# Shaping a nanobody against an HxsD-like protein

A helical glutamate lies at the heart of this site on the HxsD-like protein from Negativicutes, with leucine and tyrosine side chains nearby. No binding was measured; every structure and effect described here came from prediction.

Target sequence: MNDSRDVKKSIMREYPQLLYPRSVIEQAVSDYAHICRIDLQTGPQVTICRFYDSRAPLQLTVQEFSNYLIELINKRGTSCLS

Starting nanobody: QVQLQESGGGLVQAGGSLRLSCVASGRTVSKLIMVWFRQAPGKERKFVAAIGSRTIVYAESVKGRFTISRDNAKNTVHLQMNSLKPEDTAVYYCHSLDRPRKADYWGKGTQVTVSS

Predicted structure:
């Protein structure tokens, strides 16, 4: 009866595939598996990530994940240029 | 393997200040998500503050009073605690999450006691 007030916290983010390759997102999800749960929904133009059950505060985890995506993109660009 | 060592706890009167430190070894703190938790007697551990690469988050109960910071040269994370209240009395734990190692680490804790 009182279960309607226990809302499981989650955060959703959309990542345009033009800017964030799917393979980069998949790598980041794998690297974060011990930190939080991330469910992917992949569409034709965006990838949607739902973040929940985080060992760190959820808002911080999501922002750090987004920063990590940029790091991975930059690393791949650097590797291609070498 | 990361080792964490907290320090700076002690006894202080309400309204006073303390500065906690968490020194890490085995990994640079800039590559870790660092979290402070506290545990009052008979209660579960509760989140206090966290610092990532560019992001800081505080529990609502400590916003405006506590400040988390990182000193990369000393591989240390600090928790500056101002305007302390008796309700802040707890063991404070430093906790880290390491993405590449897929592991987490805990310090042994440091006691903070705030007298009225």
């Amino acid at each position: 009866m009182n279960d309607s007030r226990d809302v499981k916290k989650s955060i959703m983010r959309e990542y345009p595939q033009l800017l964030y390759p799917r393979s980069v997102i998949e790598q980041a999800v794998s690297d974060y598996a011990h930190i939080c749960r991330i469910d992917l929904q992949t569409g034709p133009q965006v990838t949607i990530c739902r973040f929940y059950d985080s060992r760190a505060p959820l808002q911080l985890t999501v922002q750090e994940f987004s920063n990590y995506l940029i790091e991975l993109i930059n690393k791949r660009g650097t590797s291609c240029l070498s | 393997q990361v080792q964490l060592q907290e320090s700076g706890g002690g006894l202080v009167q309400a309204g006073g200040s303390l500065r906690l430190s968490c020194v890490a070894s085995g990994r640079t703190v800039s590559k870790l998500i660092m979290v402070w938790f506290r545990q009052a007697p008979g209660k579960e551990r509760k989140f206090v503050a966290a610092i990532g690469s560019r992001t800081i988050v505080y529990a609502e109960s400590v916003k405006g009073r506590f400040t988390i910071s990182r000193d990369n040269a000393k591989n240390t994370v600090h928790l500056q605690m101002n305007s302390l209240k008796p309700e802040d009395t707890a063991v404070y734990y430093c906790h880290s999450l390491d993405r590449p190692r897929k592991a987490d680490y805990w310090g042994k804790g440091t006691q903070v006691t705030v007298s009225s």

Numbering is sequential along each chain, not by an antibody scheme. That glutamate, target Glu64, initially formed hydrogen bonds with the binder's CDR2 loop. CDR3 met target His34, Tyr32 and Tyr68 and reached a loop carrying Arg55, Ala56 and Pro57. Each step altered the best design so far, and all substitutions belong to the binder.

## Step 1: Arg54→Lys + Asp98→Asn

Predicted affinity following these substitutions turned out lower. Arg54 in CDR2 and Asp98 in CDR3 had made backbone hydrogen bonds to target Glu64 and His34, respectively. The variant could not be placed reliably, and the contacts did not explain why such conservative changes mattered.

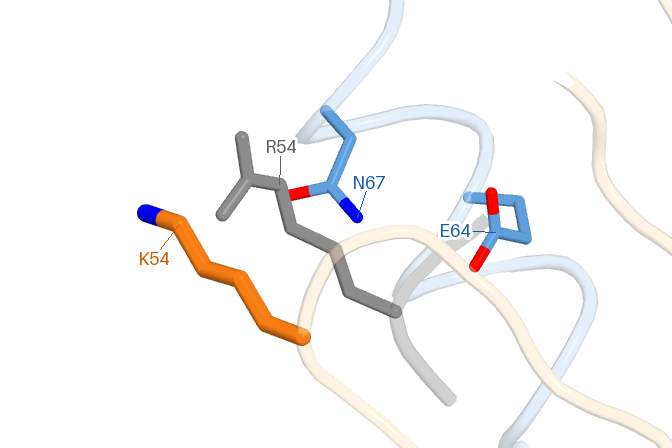
Arg54→Lys near target Glu64 and Asn67, with the old side chain gray, the new one orange and target residues blue. In every panel, a dashed line is a polar contact in that particular model; a bond that most other predictions lack is treated as absent in the text.

## Step 2: Pro100→Ser + Lys102→Asp + Asp104→Ser

Relative to the best design so far, these CDR3 changes seemed to disfavor the modelled complex. Pro100 had no lasting contact, but Lys102 had engaged target Ser30 and His34, and Asp104 had formed a salt bridge with target Arg55. Reversing one charge and removing another may explain why no dependable pose emerged.

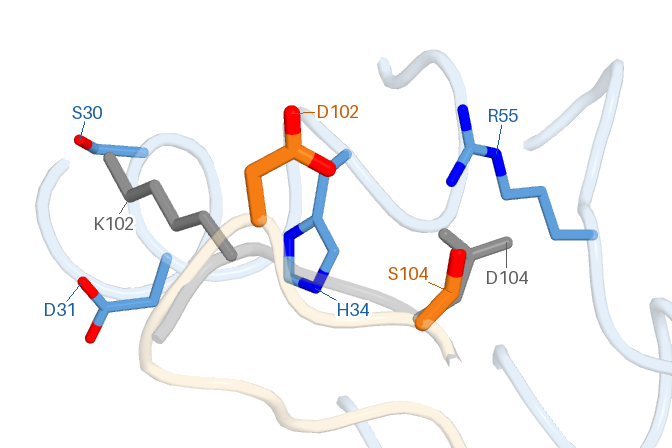
Lys102→Asp + Asp104→Ser, overlaid on the earlier pose, with target Ser30, Asp31, His34 and Arg55.

## Step 3: Ile33→Leu + Leu97→Pro + Asp98→Thr

In silico, this combination lowered affinity. Ile33 in CDR1 had rested against target Leu60 and Glu64, and Leu97 against target Ile35, Arg55 and Ala56. The new pose was uncertain; proline may have bent CDR3 beside the backbone bond from Asp98 to target His34.

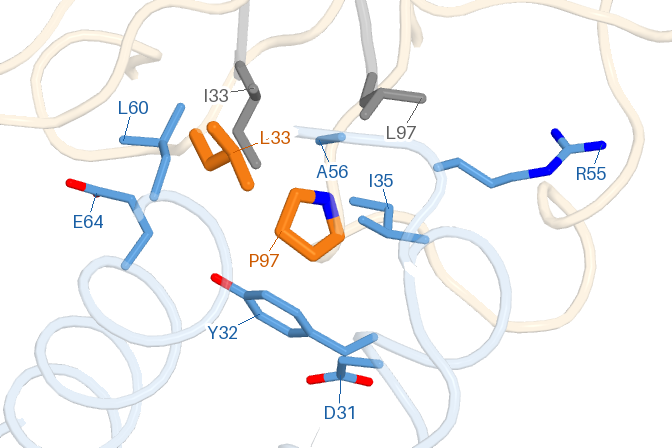
Ile33→Leu + Leu97→Pro near target Ile35, Arg55, Ala56 and Leu60.

## Step 4: Ile33→Pro + Arg99→Val + Asp104→Ser

Predicted affinity turned out much lower, with no trustworthy pose. Arg99 in CDR3 had lain against target Tyr32 and Tyr68, which a short valine might struggle to reach. Serine also removed the charge facing target Arg55, and proline may have distorted CDR1.

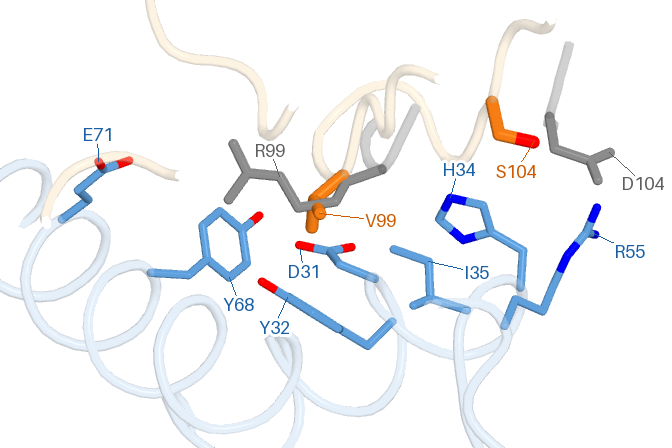
Arg99→Val + Asp104→Ser near target Tyr32, His34, Arg55 and Tyr68.

## Step 5: Val57→Phe + Lys102→Leu

This pair seemed to strongly disfavor the predicted complex, leaving its geometry unresolved. Val57 in CDR2 had fitted against target Pro57 and Leu60, where phenylalanine added bulk. Leucine lacked the amino group with which Lys102 could bond to the backbone of target Ser30.

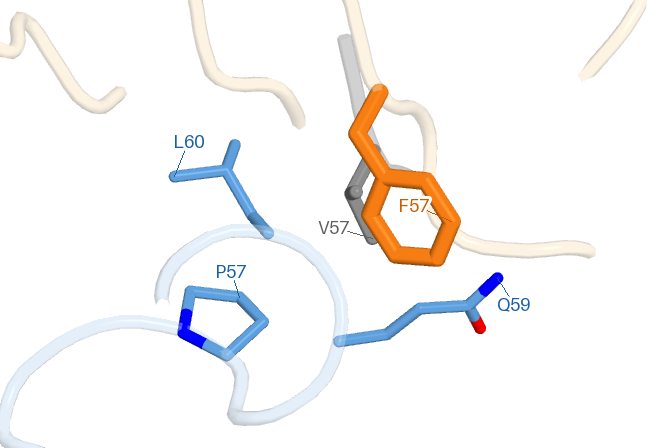
Val57→Phe near target Pro57, Gln59 and Leu60.

## Step 6: Ile51→Leu + Arg54→Trp

In silico, these CDR2 substitutions raised affinity and were carried forward. Trp54 kept the backbone bond to target Glu64 and spread its ring over Glu64, Asn67, Tyr68 and Glu71. Binder Thr55 gained a backbone bond to Glu64, while Ser53 lost a side-chain bond. Position 51 still only grazed target Leu60, so the broad indole was the likelier contributor.

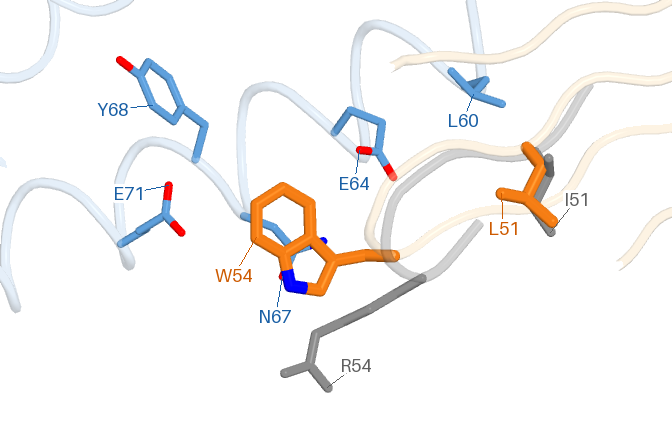
Ile51→Leu + Arg54→Trp near target Leu60, Glu64, Asn67, Tyr68 and Glu71.

## Step 7: Leu97→Ile + Asp98→Leu + Lys102→Asn

Affinity following these CDR3 changes was predicted to be much lower. Leu97 had lain against target Arg55 and Ala56, while Lys102 and, marginally, Asp98 had met target His34. Altered branching or a shorter reach might have unsettled the loop, but no reliable pose was available to show this.

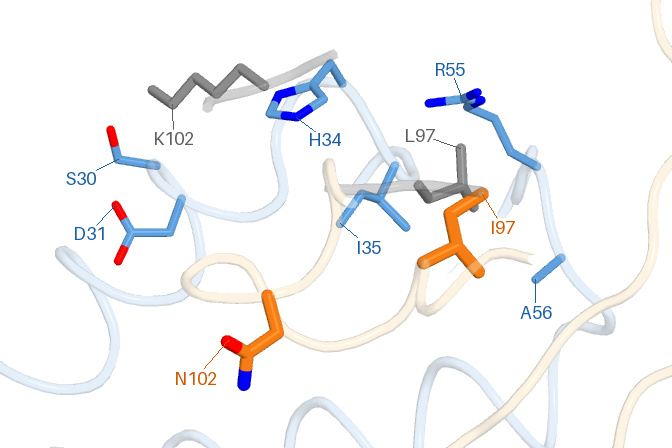
Leu97→Ile + Lys102→Asn near target His34, Ile35, Arg55 and Ala56.

## Step 8: Val35→Leu + Ala50→Ser + Pro100→Ala

This set seemed to strongly favor the predicted complex and became the best design so far. Val35 in CDR1 had made no consistent contact, whereas the longer leucine reached target Ala56, plausibly filling a nonpolar gap. Ser50 in CDR2 stayed against target Pro57, which binder Val57 now also touched. Ala100, like the proline, had no lasting contact.

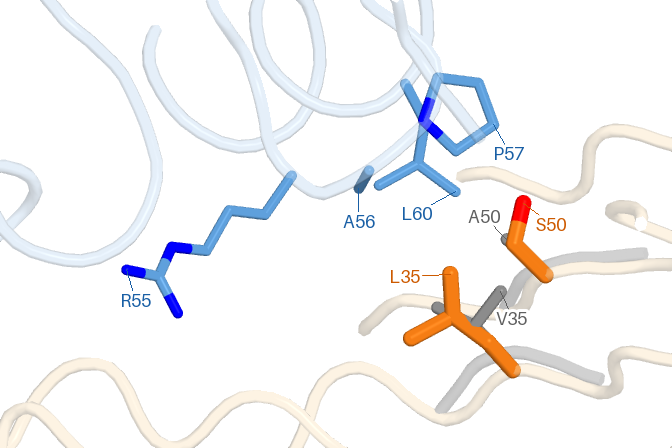
Val35→Leu + Ala50→Ser near target Arg55, Ala56, Pro57 and Leu60.

## Step 9: Leu35→Asp + Leu51→Ser + Thr55→Ile

In silico, these substitutions lowered affinity. Asp35 lost contact with target Ala56, whose methyl group offers nothing to a carboxylate. Ile55 kept threonine's packing and backbone bond but had no hydroxyl for target Glu64. Ser51 remained peripheral. Either loss could have contributed.

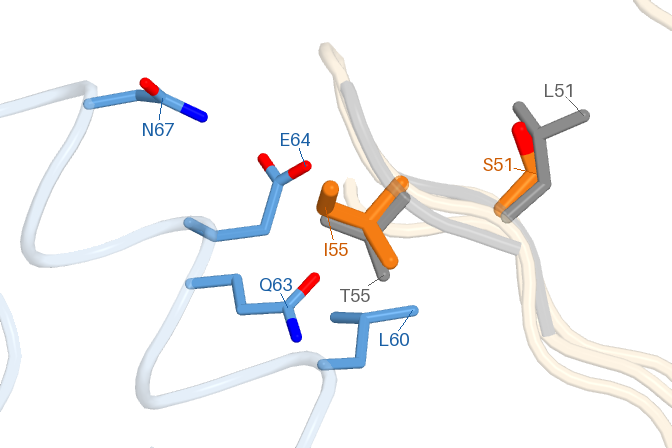
Leu51→Ser + Thr55→Ile near target Leu60, Gln63, Glu64 and Asn67.

## Step 10: Trp54→His + Asp104→Gln

Predicted affinity turned out much lower. The smaller His54 only brushed target Glu64 and Asn67 and lost the backbone bond. Neutral Gln104 still touched target Arg55, but without the salt bridge or the backbone bond to target His34. Both loops thus appeared to loosen.

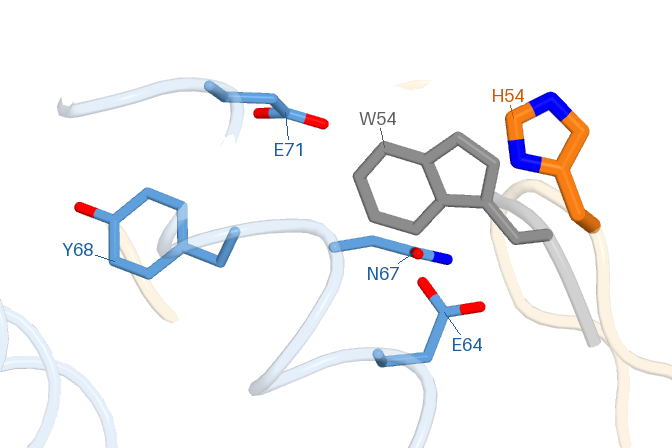
Trp54→His near target Glu64, Asn67, Tyr68 and Glu71.

## Step 11: Trp54→His + Arg99→Phe

Against the best design so far, this pair seemed to strongly disfavor the modelled complex. His54 formed a hydrogen bond with target Asn67 but gave up tryptophan's broad coverage. Phe99 retained arginine's packing on target Asp31, Tyr32, Ile35 and Tyr68, yet lost the charge and the hydrogen bond to Tyr68.

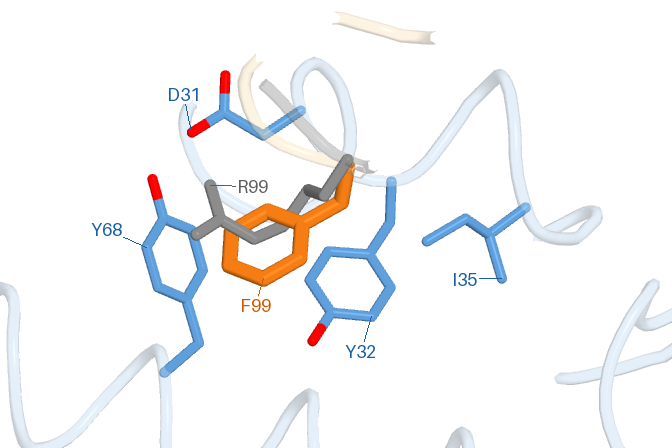
Arg99→Phe near target Asp31, Tyr32, Ile35 and Tyr68.

## Step 12: Trp54→Asn + Asp104→His

In silico, affinity fell sharply with these changes. Asn54 scarcely reached target Glu64, and His104 touched target Arg55 without pairing charges. Binder Arg99 found a salt bridge with target Glu71 but left Asp31 and Ile35, an exchange that apparently could not compensate.

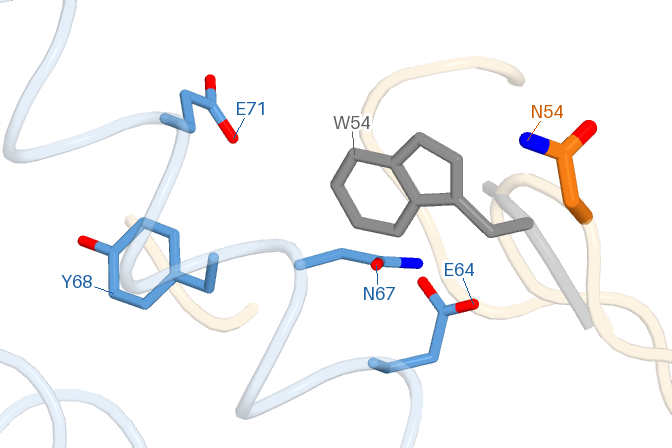
Trp54→Asn near target Glu64, Asn67, Tyr68 and Glu71.

## Step 13: Ser50→Ala + Trp54→Arg + Arg99→Tyr

Computed affinity turned out much lower. Ala50 kept its contact with target Pro57, but the restored Arg54 only skimmed target Glu64, and binder Thr55 lost its hydrogen bonds there. Tyr99 lost target Asp31 and the bond to Tyr68. The indole may have helped seat its neighbors.

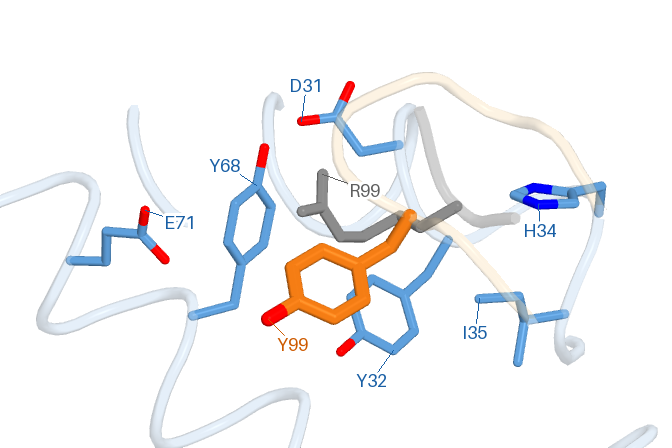
Arg99→Tyr near target Asp31, Tyr32, Ile35 and Tyr68.

## Step 14: Arg99→Gln + Asp104→Tyr

These substitutions seemed to strongly disfavor the predicted complex. Gln99 retained only the target tyrosines, and Tyr104 lay against target His34 and Arg55 without a salt bridge. The unchanged Trp54 also slipped from target Glu64 and Glu71, suggesting that the CDR3 charges helped position the whole binder.

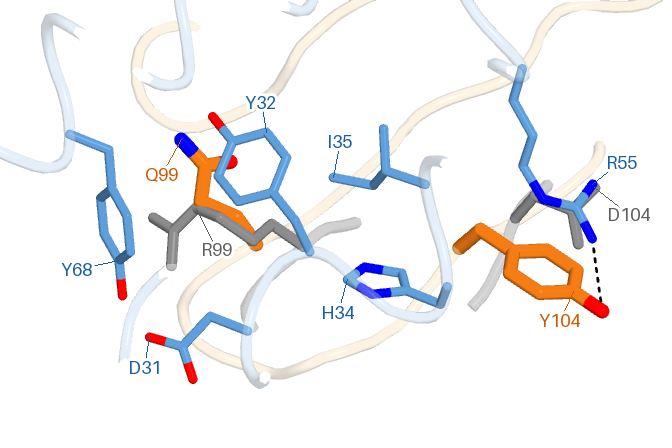
Arg99→Gln + Asp104→Tyr near target Tyr32, His34, Arg55 and Tyr68.

## Step 15: Ser53→Asp + Val57→Leu + Arg99→Tyr

In silico, this combination lowered affinity markedly. Asp53 kept serine's backbone bond but brought a negative charge close to target Glu64 and Glu71, probably causing repulsion. Leu57 preserved valine's contacts, while Tyr99 lost target Asp31 and Tyr68.

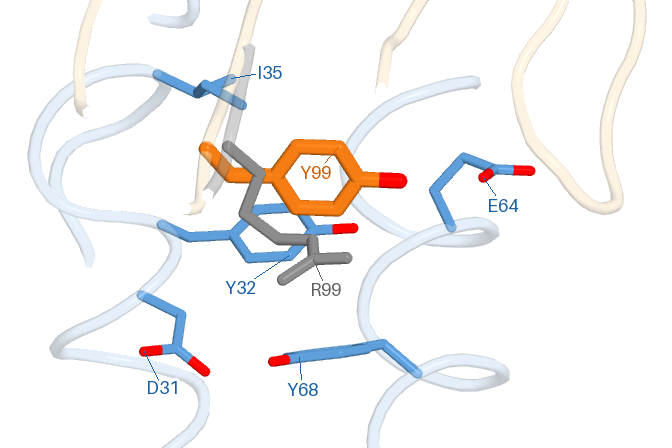
Arg99→Tyr near target Asp31, Tyr32, Ile35 and Tyr68.

## Step 16: Ile33→Phe + Leu35→Tyr

Predicted affinity following these CDR1 changes turned out much lower. Ile33 and Leu35 had fitted against target Leu60 and Ala56, respectively. The variant had no credible pose, perhaps because the aromatic rings crowded space suited to aliphatic side chains.

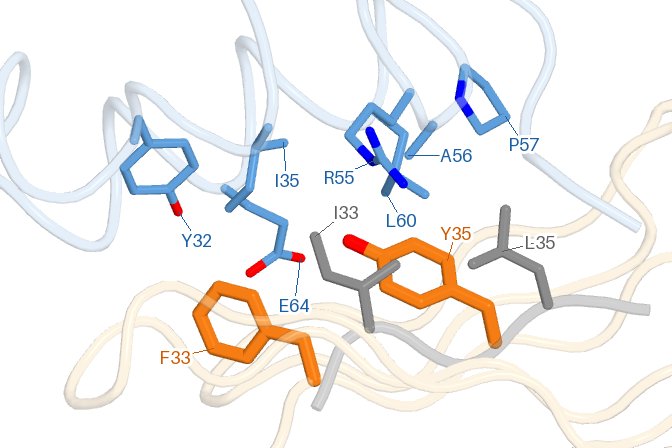
Ile33→Phe + Leu35→Tyr near target Ala56, Pro57 and Leu60.

## Step 17: Ser50→Gly + Ser53→Lys + Arg99→Lys

This set seemed to favor the predicted complex and was carried forward. Lys53 kept the backbone bond to target Glu64 and added a salt bridge with Glu71, a plausible source of the gain. Lys99 remained positive and against target Asp31, Tyr32 and Ile35, although it lost Tyr68. Gly50 gave up target Pro57, and binder Asp104 gained a hydrogen bond to target His34.

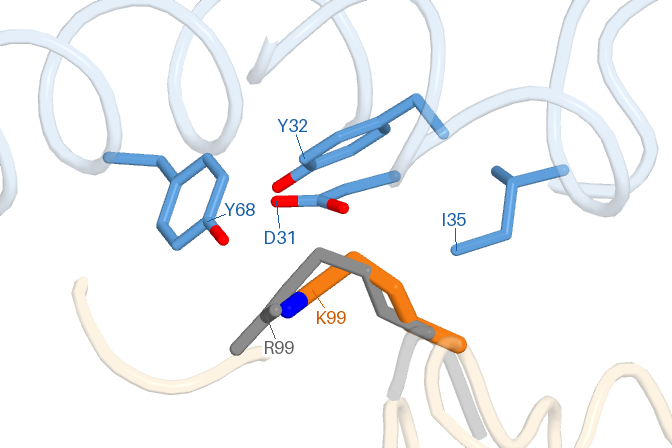
Arg99→Lys near target Asp31, Tyr32, Ile35 and Tyr68.

## Step 18: Gly52→Arg + Leu97→Phe + Lys102→His

In silico, these changes lowered affinity greatly and left the pose in doubt. Gly52 in CDR2 had grazed target Leu60 and Glu64, and Leu97 had nestled against target Ile35, Arg55 and Ala56; larger residues may not have fitted. His102 also replaced a lysine that had engaged target His34.

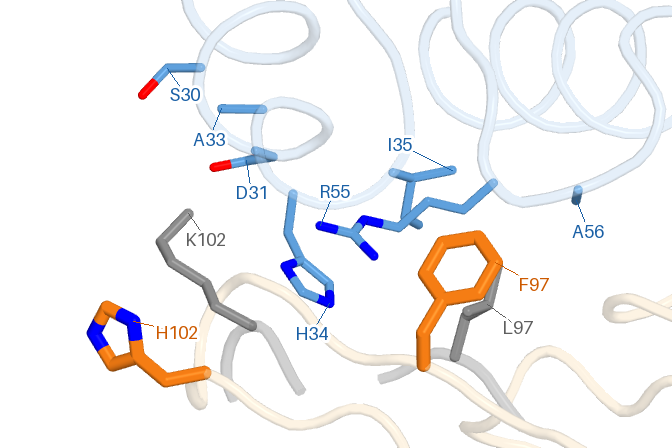
Leu97→Phe + Lys102→His, overlaid on the earlier pose, with target His34, Ile35, Arg55 and Ala56.

## Step 19: Thr55→Tyr + Val57→Phe + Lys102→Leu

Predicted affinity turned out lower. Tyr55 traded a side-chain hydrogen bond to target Glu64 for one to Asn67, and Phe57 extended to target Pro57 and Gln59. Leu102 gained a backbone bond to target Arg55, but positions 102 to 104 lost their hydrogen bonds to target His34. Those losses apparently outweighed the added surface.

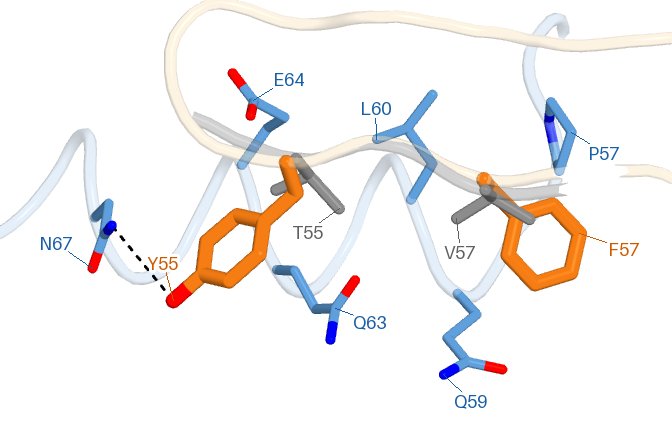
Thr55→Tyr + Val57→Phe near target Pro57, Leu60, Glu64 and Asn67.

## The resulting design

The best design overall came from step 17 and also carried the substitutions of steps 6 and 8. Its interface was modelled with confidence, and its predicted binding was far better than that of the starting nanobody.

Final nanobody: QVQLQESGGGLVQAGGSLRLSCVASGRTVSKLIMLWFRQAPGKERKFVAGLGKWTIVYAESVKGRFTISRDNAKNTVHLQMNSLKPEDTAVYYCHSLDKARKADYWGKGTQVTVSS

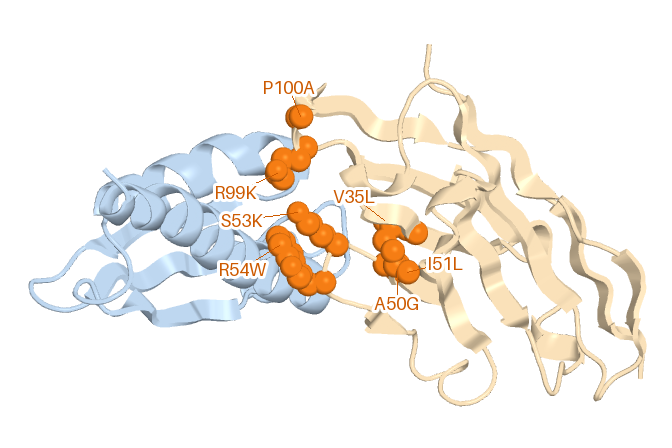
The final complex, with the target pale blue, the binder pale orange and side chains differing from the start as orange spheres.

## What this target wants from a binder

Because substitutions always came in groups, preferences at single positions remain inferences. Along the helix carrying target Glu64, the predictions favored a positive residue at binder position 53 to meet Glu71, a broad tryptophan at 54, and threonine at 55 to bond with Glu64. Around target Ala56, Pro57 and Leu60, they favored the binder's aliphatic Ile33, Leu35, Val57 and Leu97, alongside framework Phe47.

In CDR3, they favored a long, positive side chain at 99 near target Asp31 and Tyr32, lysine at 102 and the backbone of Ala103 against target His34, and aspartate at 104 opposite target Arg55.

The predictions disfavored combinations that put negative charge beside the target's glutamates, replaced Trp54, removed the charges at 99, 102 or 104, or introduced aromatic rings or proline at the aliphatic contacts.